Researcher: The target is a putative beta-lactamase-inhibitor-like PepSY-like domain-containing protein from the Bacteroidota/Chlorobiota group.

Target sequence: MKTKNLLIALLLFSFTAFAQQVNVPKSAKDAFSKLYPKATEVKWDKENQGYEASFKLNGKDMSVIFDKDGKVMETETAIEISQLPKGVEKYVMDNFKGYKITGAAKIVKANGEELFEAEITKGKEKKDLFFDKNGKPEKKDVNKESEKENEKEEDEKD

Starting binder: SEELEEALEAFESNWLKAYQMAENLIQELILDGKSPKDIKETHEALMKALDKIRIAGAKGNFNVEILVSTKLADVRIHVTKDGAEFIPKLKGQQ

Folding the sequences together gives this model.
Amino acid sequence: MKTKNLLIALLLFSFTAFAQQVNVPKSAKDAFSKLYPKATEVKWDKENQGYEASFKLNGKDMSVIFDKDGKVMETETAIEISQLPKGVEKYVMDNFKGYKITGAAKIVKANGEELFEAEITKGKEKKDLFFDKNGKPEKKDVNKESEKENEKEEDEKD
Amino acid sequence: SEELEEALEAFESNWLKAYQMAENLIQELILDGKSPKDIKETHEALMKALDKIRIAGAKGNFNVEILVSTKLADVRIHVTKDGAEFIPKLKGQQ
């Protein structure tokens, strides 16, 4: 019971952040309302660097992350499992024995990058796996890009 | 420069808004019962236009307008660092 709700794939509610007041900037609320005027079950959550709206539209679970200025950073839309890239099912079978794919989503980032999320489950265990549009697993460790960001930040912080 | 990076970030955010407006239009066409073939052609045309806009932004052009015309709709897509416009005009074919 304690942290199981934090592992629900397509709903990124922080248990503690949700319990606190979420002050969503007007710019983010305005951008959301223009983009999704027919959304229902709208819930806001604060993430590390942005504001996430989780909602339903036309029967689909969706989420969108806005920054403090109302810029859209990322969109996530539930999709059918059959819409996952080829090779994802085999990857799960080969590397996650006993897990089954129980959910899927498409993520689009502002730079046009597309990612696919597969929720896999085994009993009460849930994991979120990420793949590019070609079905290749997404790396958790960002070698070169992470080093560039760290170097820039270190220079700034001096 | 930081000014160029900020402009690119703003443009990319507005591009993503336009992308989502295109997907919303496709869902409306599906719900209206339009031909699957015509929906696919419209979707592909919109995605090609959005890709051209994104690539132009990556090359430093932060004011891009493209007109898309298909059997189902005429769409004006205009993306700048200050905003996104996505203006469809649906055609009345059944």

Modeller: All structures and binding outcomes here are computed, and none has been measured.

Researcher: Does E12Q, in the binder's first helix, leave affinity intact?

Modeller: E12 has no assignable partners, since the starting binder lacks a reliable pose. Predicted affinity actually rises sharply, making this the working design. Q12 rests against target A110 and N111, where a neutral amide is probably easier to bury than a charge.

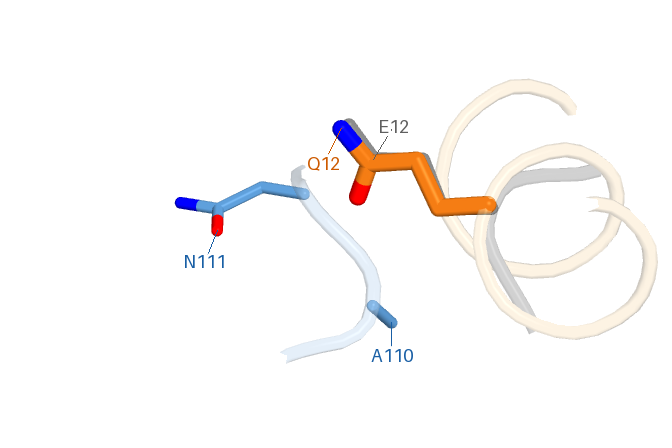
E12Q beside target A110 and N111, with the old side chain gray, the new one orange and target residues blue. These views use one predicted model apiece and draw its polar contacts as dashes; the description keeps to bonds found in a majority of the models.

Researcher: Would L16I with Q20G improve our hit?

Modeller: On that helix, L16 nestles among target V72, E74, T75, V108 and A110, while Q20 meets L35 and hydrogen-bonds to Y36. A large setback is predicted, so both stay. The variant has no dependable pose. Isoleucine's early branch may fit badly, or glycine may sacrifice packing and loosen the helix.

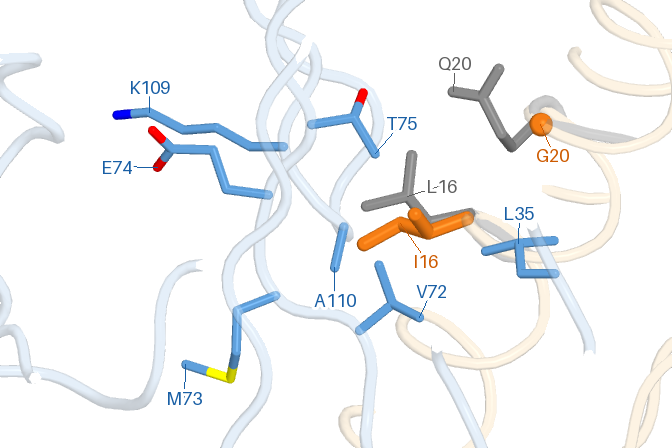
L16I and Q20G overlaid on the earlier pose, near target L35, V72, T75 and A110.

Researcher: I'm thinking about R54I in the second helix. Worth it?

Modeller: R54 only grazes target N111 and G112. Still, probably not: predicted binding falls steeply, so arginine stays. The binder's placement becomes uncertain, which such light contacts don't explain.

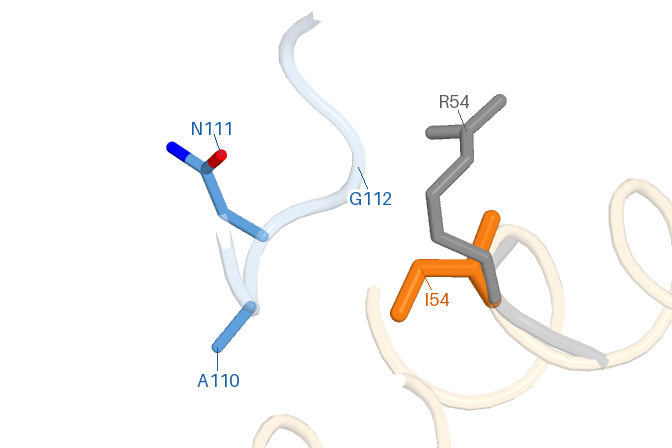
R54I overlaid on the earlier pose, near target A110, N111 and G112.

Researcher: Does L16M alone preserve affinity?

Modeller: This replaces the leucine lying among target V72, V108 and their neighbors. No, predicted affinity drops sharply, and leucine stays. No clear pose remains, suggesting that the site prefers leucine's shape to a longer, more flexible hydrophobic chain.

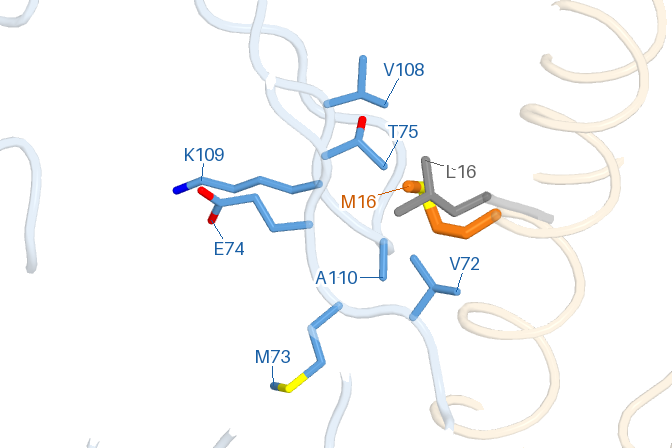
L16M among target V72 to T75 and V108 to A110.

Researcher: Would A10N with Y19H improve on the working design?

Modeller: In the first helix, A10 brushes target K71, while Y19 contacts V108 and hydrogen-bonds to K106. Yes, an improvement is predicted, and both swaps carry forward. N10 hydrogen-bonds to K71, and H19 keeps V108 but loses K106. The new bond may help, though this step can't separate the swaps.

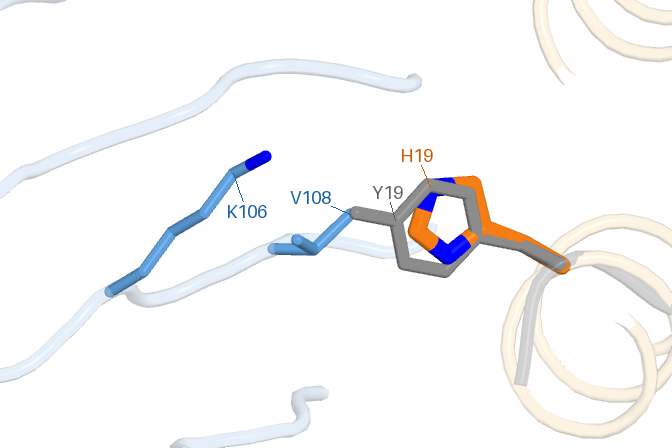
Y19H near target K106 and V108.

Researcher: Is G92D worth making?

Modeller: G92 sits in a binder loop with no lasting target contact. No change in binding is expected, so glycine stays. Aspartate finds no partner either, which probably explains it.

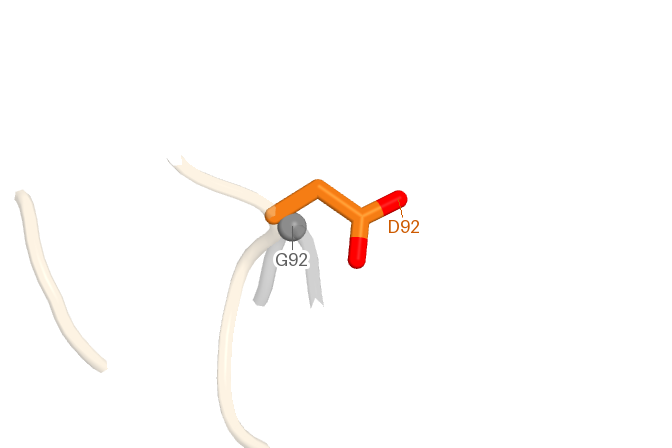
G92D, with no target residue close enough to draw.

Researcher: Does affinity survive Q20I with Q27D?

Modeller: Q20 lies against target L35 and Y36, and Q27, farther along the helix, skims N58 and K60. Predicted affinity actually increases greatly, and both swaps join the working design. I20 keeps L35 and Y36 and adds target T75, while D27 forms a salt bridge with K60. Elsewhere, binder R54 settles against G112, while binder L16 loses K109 and L31 loses N58. Nonpolar packing and charge pairing could both contribute.

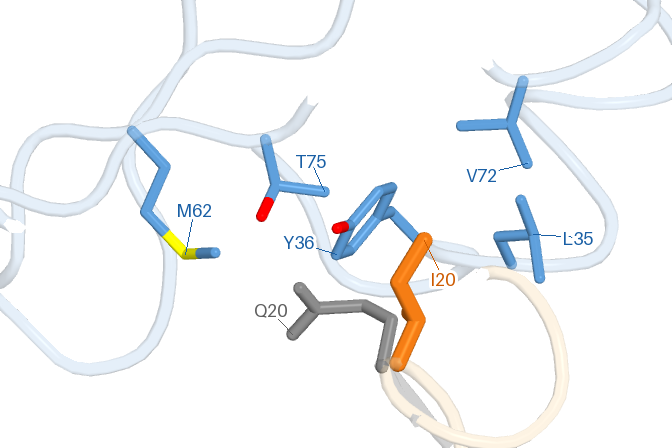
Q20I among target L35, Y36, M62, V72 and T75.

Researcher: Would switching to N10Q improve our hit?

Modeller: N10 holds the hydrogen bond to target K71. No, it's a lateral change in the predictions, so asparagine stays. Q10 hardly meets K71, but binder E9 gains a salt bridge to that lysine, perhaps compensating.

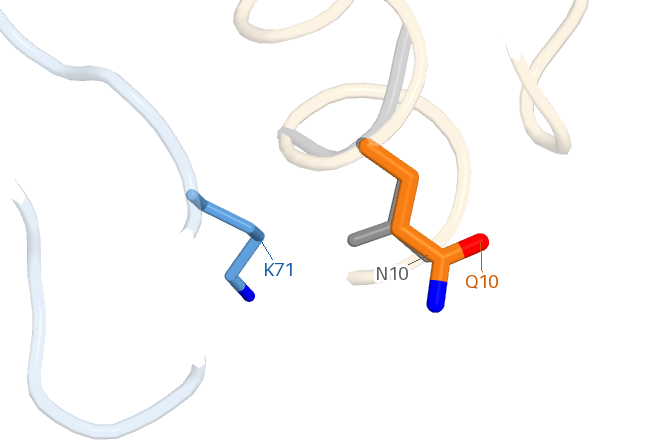
N10Q beside target K71.

Researcher: How about L16S with I20F? Worth it?

Modeller: L16 covers target V72 through T75, V108 and A110, and I20 touches L35, Y36 and T75. Probably not: binding is predicted to fall heavily, so neither swap is kept. The variant has no settled pose. Small, polar serine may leave a gap, phenylalanine may crowd its site, or both.

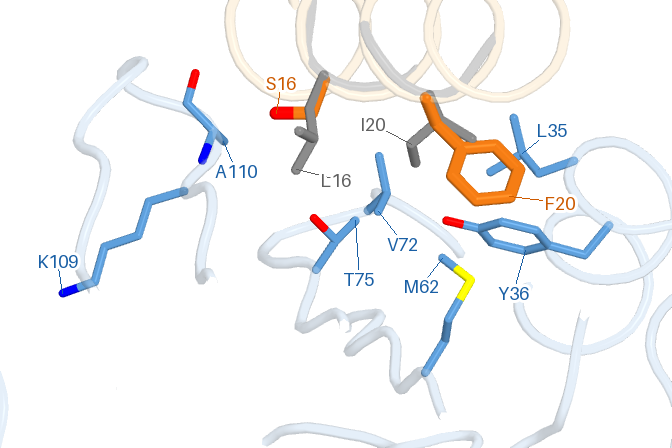
L16S and I20F overlaid on the earlier pose, near target L35, Y36, V72 and T75.

Researcher: Does L16V with I20S leave affinity intact?

Modeller: These replace the same residues, seated around target V72 and L35 respectively. No, predicted affinity drops a long way, and the working design stands. V16 reaches only V72, V108 and A110, and S20 trades packing for a hydrogen bond to Y36. Binder N24 loses its bond to the L35 backbone, although E9 pairs with target K71 and D27 leans on N58 and K60. These gains seemingly can't replace the lost nonpolar packing.

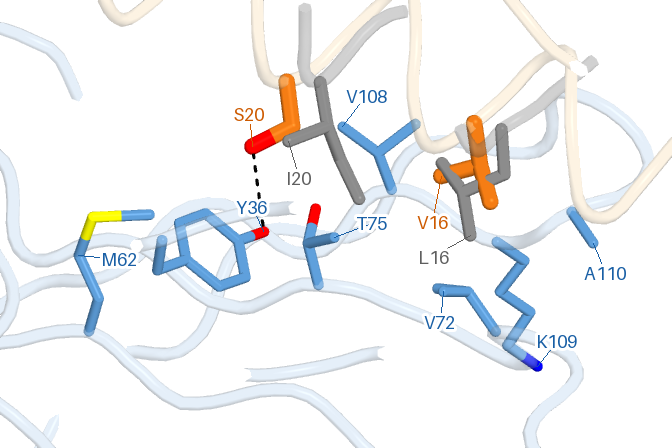
L16V and I20S near target Y36, V72, T75, V108 and A110.

Researcher: Would L4E with A18V make a better binder?

Modeller: Neither first-helix residue steadily touches the target. It's predicted to be a sideways move and isn't kept. E4 and V18 also stay out of contact, the likely reason.

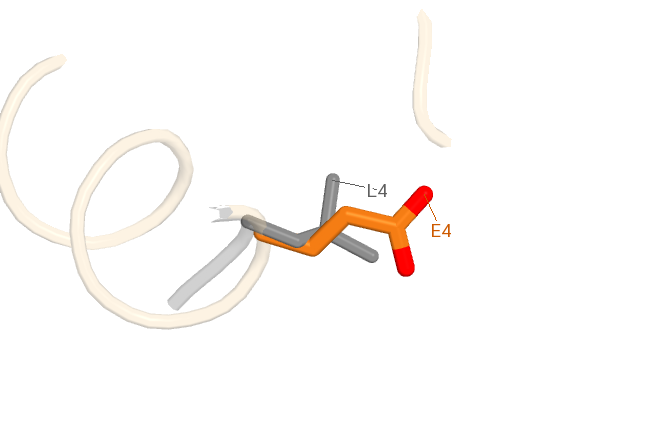
L4E, with no target residue close enough to draw.

Researcher: I'm considering R54V. Worth it?

Modeller: R54 now rests on target G112. Not for binding: no change is expected, so arginine stays. V54 touches N111 and G112, suggesting that arginine is dispensable here. The similar isoleucine fares badly in an earlier background, a difference the contacts don't explain.

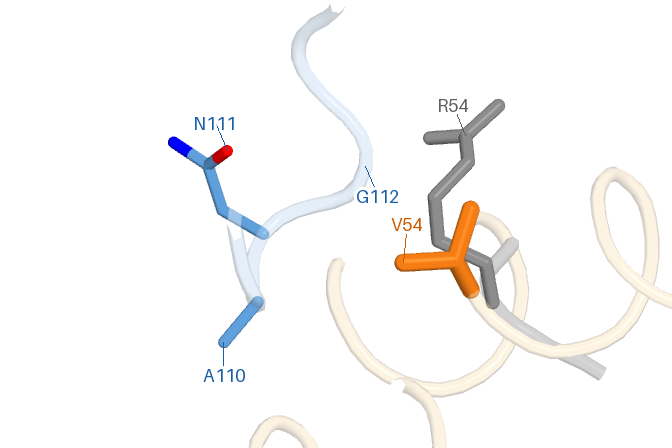
R54V beside target A110, N111 and G112.

Researcher: Does H19Y with H43K preserve affinity?

Modeller: H19 contacts target V108, and H43, in the second helix, has no regular partner. Yes, predicted affinity is intact, but without a gain neither is kept. Y19 also meets V108 and K43 stays free, so either ring apparently serves at 19.

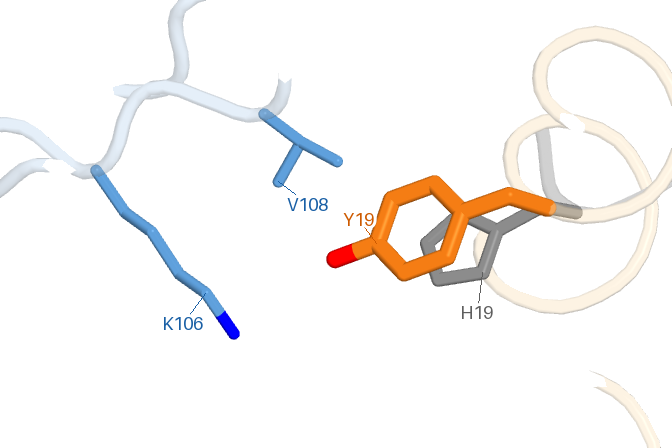
H19Y near target K106 and V108.

Researcher: Would K17Q improve our hit?

Modeller: K17, in the first helix, lies across target L35 and V72. No, the prediction is about level, and lysine stays. Q17 retains only L35, so the charge and the V72 contact seem to matter little.

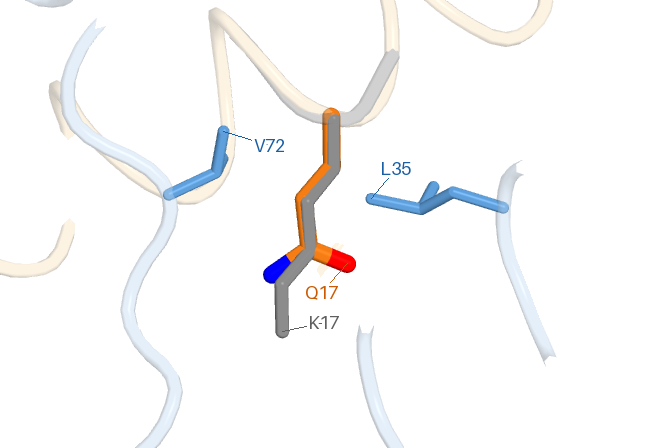
K17Q beside target L35 and V72.

Researcher: Is W15R worth trying?

Modeller: W15, on the same helix, presses against target V108 and G112. No change in binding is expected, so tryptophan stays. R15 merely brushes K109, A110 and G112, and binder L16 loses T75. The contacts don't explain why this thinner packing is tolerated.

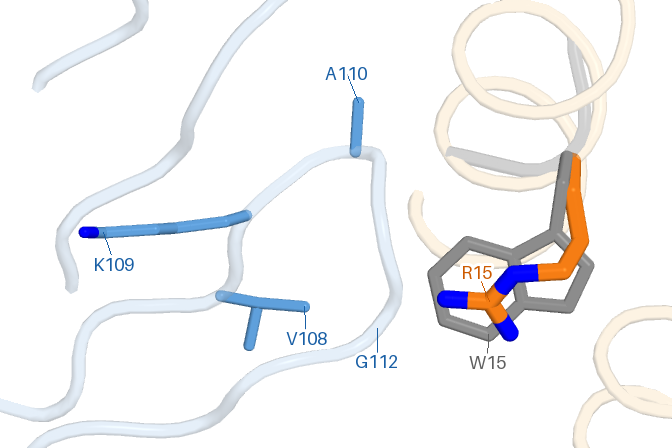
W15R near target V108, K109, A110 and G112.

Researcher: Which design is best overall?

Modeller: The one carrying A10N, E12Q, Y19H, Q20I and Q27D, predicted to bind far better than the start: SEELEEALENFQSNWLKAHIMAENLIDELILDGKSPKDIKETHEALMKALDKIRIAGAKGNFNVEILVSTKLADVRIHVTKDGAEFIPKLKGQQ

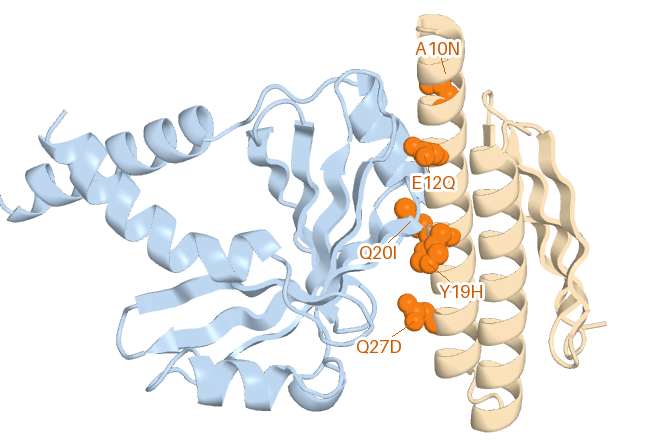
The final complex, with the target pale blue, the binder pale orange and side chains that differ from the start as orange spheres.

Researcher: What does this target want from a binder?

Modeller: The predictions favor a helix with leucine at 16, fitted against target V72 to T75, V108 and A110, and neutral glutamine at 12, beside A110 and N111. They also favor isoleucine at 20, against target L35, Y36 and T75, together with aspartate at 27 opposite K60, though those two only arrive as a pair.

Around that core, binder N10 hydrogen-bonds to target K71, S13 and N24 bond to the backbone of V72 and L35 respectively, E28 pairs with K38, and a ring at 19 covers V108. Binder positions 10, 15 and 17 show some latitude, while 54 gives mixed results.

The predictions argue against glutamate at 12 and against replacing L16, even with methionine. Glycine, serine and phenylalanine at 20 are suspect, but each comes with a swap at 16, so their own cost is unknown.